# Nanobody variants against creatinine amidohydrolase

The target is creatinine amidohydrolase from Alphaproteobacteria: MTNKQRRVWWGDFKAADFASIDPEATIAVIPVAAIEQHGPHLPVSTDLTIMEGILAEVFAQLPENLDARFLPIQAVGKSDEHIHAPGTLSLPANMLVDAWTELGASIARAGIRKFVFVTSHGGNEEVMGIVSRELRVRFGAMSVRSSWGRFGHPDDLYPAREIQLGIHGGDVETSLMLHFRPELVDMAKAQDFTSSFERAESAFDQLRSHGPHGFSWIASDLNPHGVVGNAAVATAEKGRLTATLQAKGFVRLLQDIRKARLADWIV

The starting binder is a nanobody of 117 residues: QLQLVESGGGLVQAGGSMRLSCAASGYITGVIMGWHRQAPGKQRELVAKIAGDATNYDDSVKGRFTISRDNTKNTVYLQMNSLKVEDTAVYYCAADVVFYWGTEEYWGQGTQVTVSS

Folding the sequences together gives this model.
């Protein structure tokens, strides 16, 4: 390691580097991922691999004056919707709430009061929400919930229907995996994995599989392969452009958090 | 085990240009690739890095040096323009591979760049 290369991982800092934390300047980033089935064409490490890859692009562009310290990626999350598929690893929600809240408490003991949870897996969102609020309540922290998909997708790269309905192992995730680890992707097995609920959706005014009135499915409810989306049209180029947009968006979010002050809004 | 081999170094007059190449033995997509340099009697310092489309440069080389990559050849380049005597150093290619537990570093053997006035 050169003496001009910035440190990004929590574990690369020495104890003395935590002795005089500016609570308005230092940001703790808690990356959370999953090990779960992603259909016949993608490895169970897909969410973890995407997290690793997008973080590499984030690390390459962090501004020098931005003190962001990344915890080790929490490789296993909440994947109960995939629990019946071999190779899926899932921890109970109550255990994850306790564990991630206590990680936050350890971070707060160093004097840090700005937290960002970023997930590569939708099943973590509810746990992150609970934990994020708890850190605000217990420590007065600014605690932010983020995901790569919330930064959007490049214009005209994916059909609107794919963004709306391609929720697991589809074009976006397969394209990202082709960009990061093409050797782990079996495109011969990639299909247009359609949703059984999509066929029935016209019968319902309000009920959806996702969005404001989403029901709690298991993956086999939606597709016999456990995936939904058109993986057959995925390309490494689409993955590259998507990763660029999402990594840049996260850096911009960190810059927003750095300048944000809760005191400016509290009367 | 990722292997990195630099080439393209040598002697160049001040104001000149040179391109360094770094050939990787394995896939470099999703990897942070970088160039570092070590001048005589000095510590090794980062010059430039690239991951995906994201780039970063040391202030001393901004506007003069450009890092780029060709993923189909597993090769990273450093285009060095408007060279100065201060740019004289051994230049090293490096790869930082992000894993869930941290980053693993891999280094090339280096190539000498000498800028004469």
């Amino acid at each position: 390691m050169t003496n001009k290369q910035r440190r990004v991982w929590w574990g690369d800092f020495k104890a003395a580097d935590f002795a005089s934390i500016d609570p308005e300047a230092t940001i703790a980033v808690i990356p959370v991922a999953a090990i779960e089935q992603h259909g016949p064409h993608l490895p169970v490490s897909t969410d973890l691999t995407i997290m690793e890859g997008i973080l590499a692009e984030v690390f390459a562009q962090l501004p020098e004056n931005l003190d962001a310290r990344f915890l080790p990626i929490q490789a296993v999350g909440k994947s109960d919707e995939h629990i019946h598929a071999p190779g899926t690893l899932s921890l109970p929600a109550n255990m994850l709430v306790d564990a991630w809240t206590e990680l936050g408490a350890s971070i707060a003991r160093a004097g840090i009061r700005k937290f960002v949870f970023v997930t590569s897996h939708g099943g973590n969102e509810e746990v992150m929400g609970i934990v994020s609020r708890e850190l605000r309540v217990r420590f007065g922290a600014m605690s932010v919930r983020s995901s790569w998909g919330r930064f959007g997708h490049p214009d005209d790269l994916y059909p609107a229907r794919e963004i709306q309905l391609g929720i697991h192992g589809g074009d976006v995730e397969t394209s990202l995996m082709l960009h990061f680890r093409p050797e782990l992707v079996d495109m011969a097995k990639a299909q247009d994995f359609t949703s059984s609920f999509e066929r029935a959706e016209s019968a319902f005014d309000q009920l959806r599989s996702h969005g404001p009135h989403g029901f709690s499915w298991i993956a086999s409810d939606l597709n016999p392969h456990g995936v939904v989306g058109n993986a057959a049209v995925a390309t490494a180029e689409k993955g590259r452009l998507t990763a660029t947009l999402q990594a840049k968006g996260f850096v911009r979010l960190l810059q927003d958090i750095r300048k944000a002050r809760l005191a400016d809004w509290i009367v | 085990q990722l292997q990195l081999v630099e080439s393209g170094g040598g002697l160049v007059q001040a104001g000149g240009s040179m391109r360094l190449s770094c050939a990787a033995s394995g896939y470099i997509t999703g990897v942070i690739m970088g160039w570092h340099r070590q001048a005589p009697g000095k510590q090794r310092e980062l010059v430039a890095k690239i991951a995906g489309d994201a780039t970063n440069y040391d202030d001393s080389v901004k506007g003069r040096f450009t890092i780029s990559r060709d993923n189909t050849k597993n090769t990273v380049y450093l285009q060095m323009n408007s060279l100065k005597v201060e740019d004289t150093a051994v230049y090293y290619c490096a790869a930082d591979v992000v894993f869930y537990w941290g980053t693993e570093e891999y280094w090339g053997q280096g190539t000498q760049v000498t800028v004469s006035s």

Numbering runs sequentially along each chain, without an antibody scheme, and residues belong to the binder unless marked as the target's. All structures and binding effects described here are computed predictions, not measurements.

The site is mostly helical. The target's A56, F59 and A60 form a nonpolar patch, met by I32 of CDR1, K49 of CDR2 and V98 of CDR3. Elsewhere, Y27 in CDR1 rests on target P182, D53 in CDR2 reaches target R240 and T244, and CDR3 runs past target W9, L48, E52 and I73. The starting binder is the first running best.

1. What is the expected binding outcome of K49W? Probably much diminished binding. K49 donates a hydrogen bond to the backbone of target F59 and lies against target A60. With tryptophan there, the binder cannot be placed confidently on the target. A rigid double ring probably cannot follow the path of a slender, flexible lysine, so K49 stays.

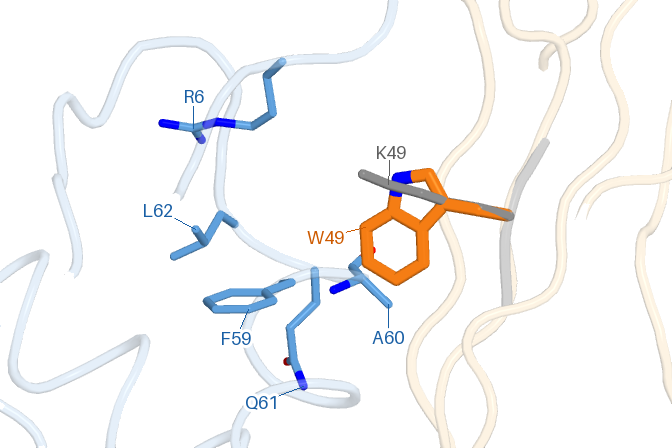
K49W is overlaid on the earlier pose near target F59 and A60, with the old side chain gray, the new one orange and target residues blue. The close-ups each come from a single predicted structure, whose polar contacts are dashed; some don't hold up in repeat predictions, and the text doesn't count them.

2. Is the V98F variant a better binder than the running best? No, it is predicted to be far poorer. V98 sits among target W9, E52, A56 and F59, whereas the phenylalanine variant has no reliable bound arrangement. Both side chains are hydrophobic, which suggests that the trouble is size or shape.

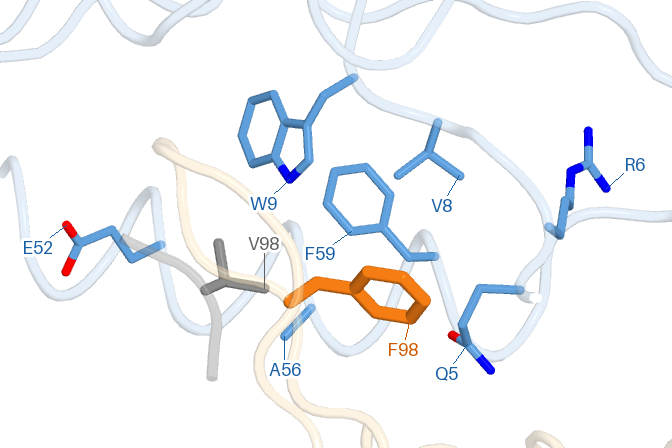
V98F is shown with target W9, E52, A56 and F59.

3. Would you keep the D53L variant or drop it? Drop it; predicted binding suffers badly. D53 forms a salt bridge with target R240 and a hydrogen bond with target T244. A leucine side chain can make neither, and the modelled complex becomes uncertain. This polar part of the site appears to need a polar partner.

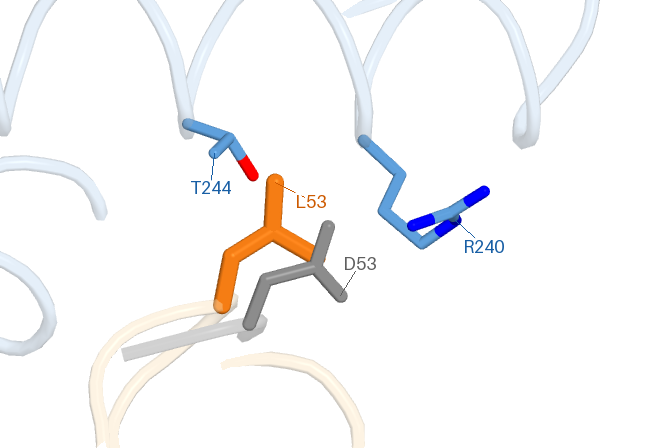
D53L is overlaid on the earlier pose beside target R240 and T244.

4. Judge the I32Y variant: does binding to the target drop? Yes, it is expected to drop steeply. I32 makes nonpolar contact with target A56 and F59, and no dependable pose emerges with tyrosine. As at position 98, there may be too little room against this helix for an aromatic ring.

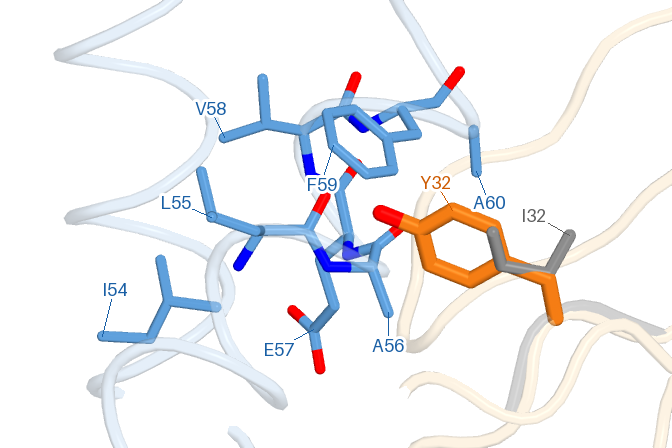
I32Y is overlaid on the earlier pose near target A56 and F59.

5. Would N56V help or hurt the interaction with the target? Hurt, and severely, in the prediction. N56 in CDR2 only grazes target A60 and L62, yet valine leaves the binder's placement unresolved. Such light contacts do not explain the loss. Asparagine may support a local shape that a branched, nonpolar residue disturbs.

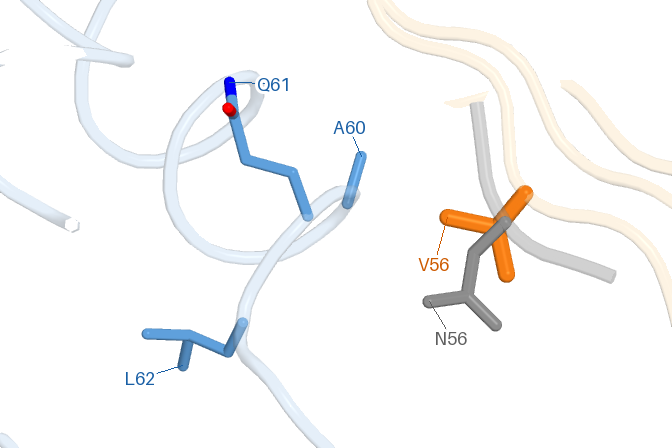
N56V is shown with target A60, Q61 and L62.

6. What is the expected binding outcome of Y27V+T29G? Probably improved binding, and this variant becomes the running best. In CDR1, V27 keeps the contact with target P182, and G29 brushes target H179 and F180 as threonine does. Elsewhere, D53 loses its hydrogen bond to target T244. These contacts offer no clear reason for the gain, and the pair alone cannot show which mutation is responsible.

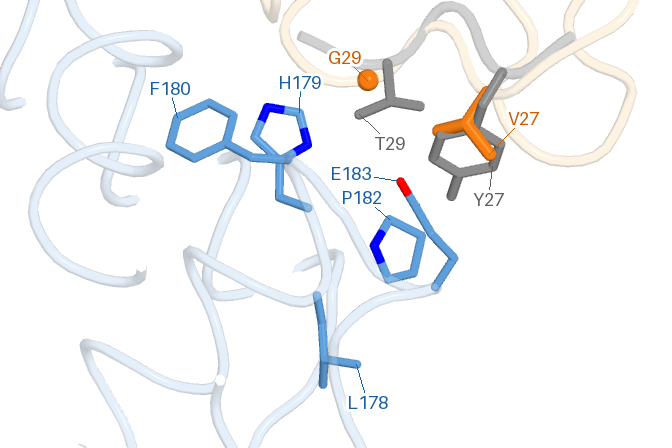
Y27V+T29G is shown with target H179, F180 and P182.

7. Does the N56I variant bind better than the running best? No, its computed binding is far poorer. N56 now just skims target A60, and with isoleucine no convincing complex forms. Valine and isoleucine are both nonpolar and branch next to the backbone, so either property could underlie their shared result.

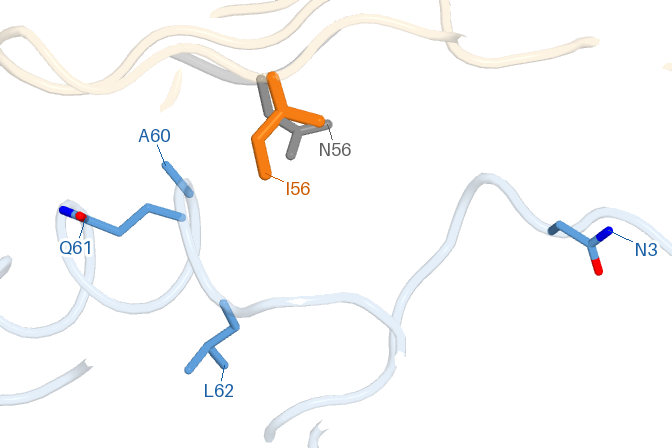
N56I is shown with target N3, A60, Q61 and L62.

8. Would you keep the I32E+Y100F variant or drop it? Drop it; modelled binding suffers greatly. In the running best, I32 covers target A56 and F59, while Y100 in CDR3 leans on target L48 and I73 and makes backbone hydrogen bonds to target E52 and I73. The variant has no trustworthy pose. A charge against the nonpolar patch is a plausible cause, but its effect cannot be separated from the loss of the tyrosine hydroxyl.

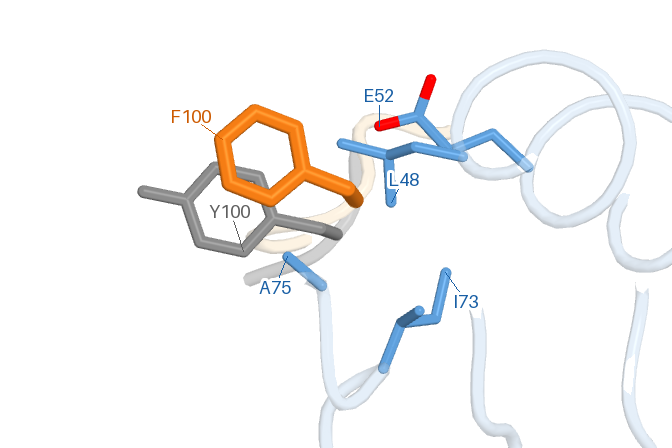
Y100F is overlaid on the earlier pose near target L48, E52 and I73.

9. Judge the D58H+Y100V variant: does binding drop? Yes, predicted binding drops. H58 in CDR2 settles against target N3, which aspartate hardly reaches. V100 retains both backbone hydrogen bonds and still touches target L48 and I73. The contacts therefore leave the decline unexplained, and either mutation could be the cause.

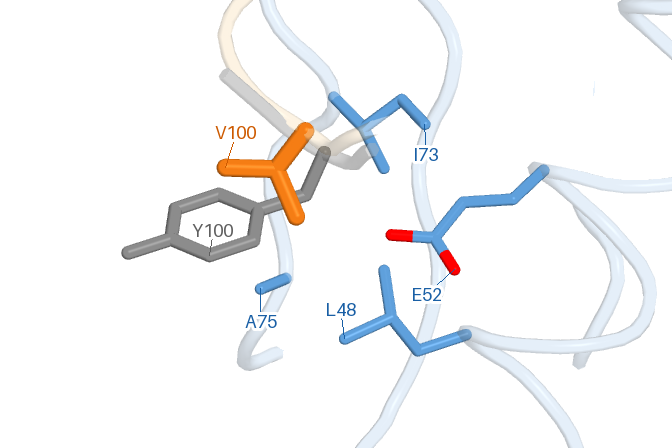
Y100V is shown with target L48, E52 and I73.

10. Would G102V help or hurt the interaction? It is predicted to hurt a great deal. G102 in CDR3 makes only glancing contact with target W9, and with valine the binding position is uncertain. Glycine can adopt backbone angles that valine resists, and the loop may depend on that freedom.

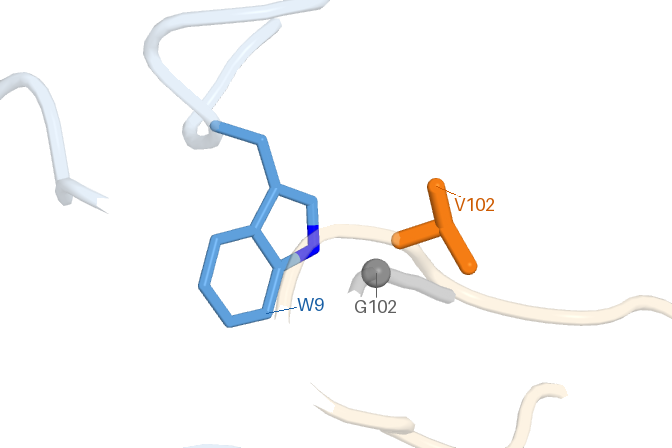
G102V is shown beside target W9.

11. What is the expected binding outcome of F99R? Probably much improved binding, making this the new running best. F99 in CDR3 lies at the fringe of target W9, E52 and I73. R99 sits near target R181, and R69 now approaches target R240, although like charges normally repel. Framework residue H36 also gains contact with target Q5. The arginine's own contacts do not explain the improvement, which may come from a shift in how the binder sits.

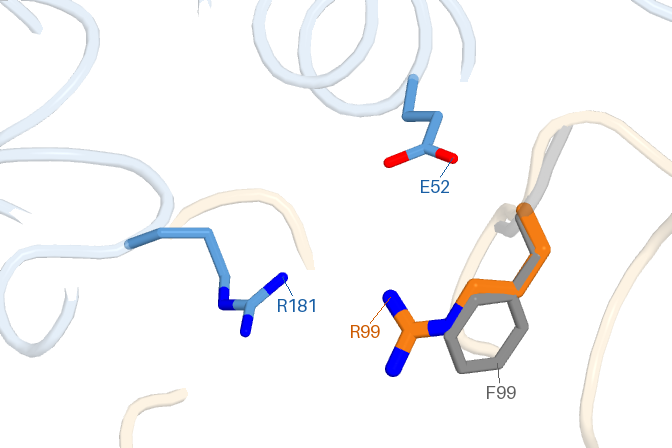
F99R is shown with target E52 and R181.

12. Is the D53E+Y100R variant a better binder than the running best? No, it is expected to be much poorer. E53 preserves the salt bridge to target R240 and the contact with target T244. R100 keeps the backbone hydrogen bonds and touches target I73, but no longer target L48. Q43 gains a hydrogen bond to target N3, while I32 parts from target F59 and H36 from target Q5. The new side chains may unsettle the wider interface, though neither can be blamed alone.

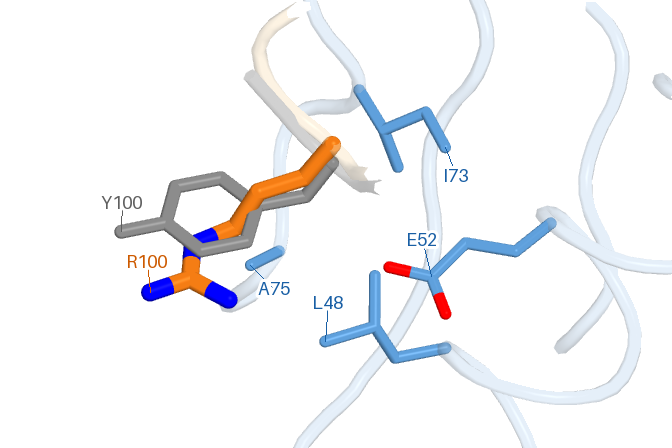
Y100R is shown with target L48, E52 and I73.

13. Would you keep the V27Y variant or drop it? Keep it; predicted binding improves, and it becomes the running best. Where valine meets only target P182, the restored tyrosine also lies against target H179 and F180 and hydrogen bonds to the backbone of that histidine. D53 regains its hydrogen bond to target T244, and D96 gains one to target Q5. Tyrosine's reach and polar tip seem to suit this spot. This also hints that T29G drives the gain in variant 6, although it is never tested alone.

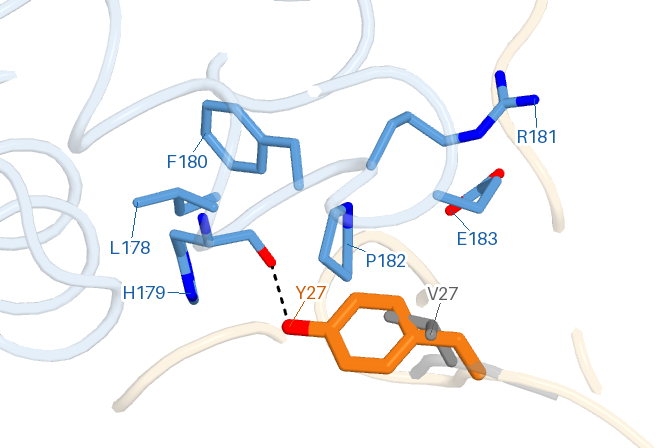
V27Y is shown with target H179, F180 and P182.

14. Judge the G102K variant: does binding drop? Yes, computed binding drops sharply. Like glycine, lysine scarcely touches target W9. W101 gains contact with target P72, while Y27 loses target F180. With both valine and lysine faring poorly, glycine's small size or backbone freedom is probably what matters here.

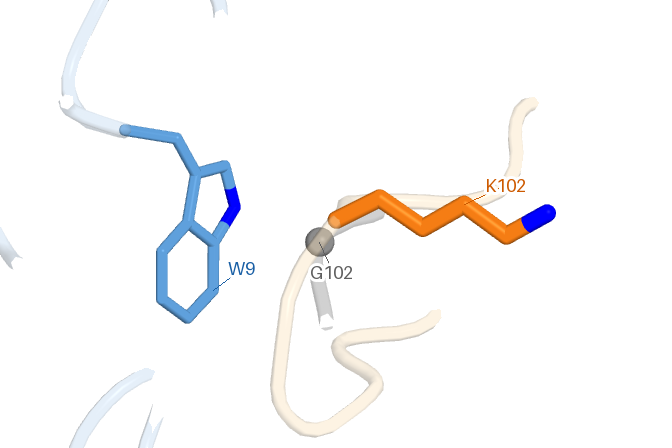
G102K is shown beside target W9.

The best design overall is variant 13, which differs from the start by T29G+F99R and is predicted to bind far better, with a confidently modelled interface.

Its sequence is: QLQLVESGGGLVQAGGSMRLSCAASGYIGGVIMGWHRQAPGKQRELVAKIAGDATNYDDSVKGRFTISRDNTKNTVYLQMNSLKVEDTAVYYCAADVVRYWGTEEYWGQGTQVTVSS

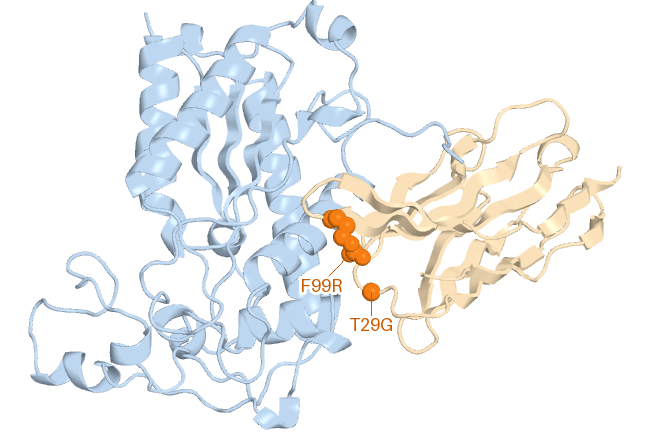
The whole final complex shows the target in pale blue and the binder in pale orange, with T29G+F99R marked by orange spheres.

Against this target, the predictions favor moderately sized aliphatic side chains, I32 and V98, on the patch around target A56 and F59, with a slender K49 beside target A60. They favor an acidic D53 facing target R240 and T244, and a tyrosine at 27 spanning target H179, F180 and P182. Position 100 holds target E52 and I73 through its backbone. Tyrosine remains the best supported choice there, though its replacements are tested only alongside other mutations. T103 adds a hydrogen bond to target W9, while H36 and D96 engage the target's N-terminal loop.

The predictions also favor keeping G29, N56, R99 and G102, even though their direct contacts say little about why. The changes to avoid are aromatic bulk at 32, 49 or 98, a nonpolar replacement for the acid at 53, valine or isoleucine at 56, and larger side chains in place of glycine at 102.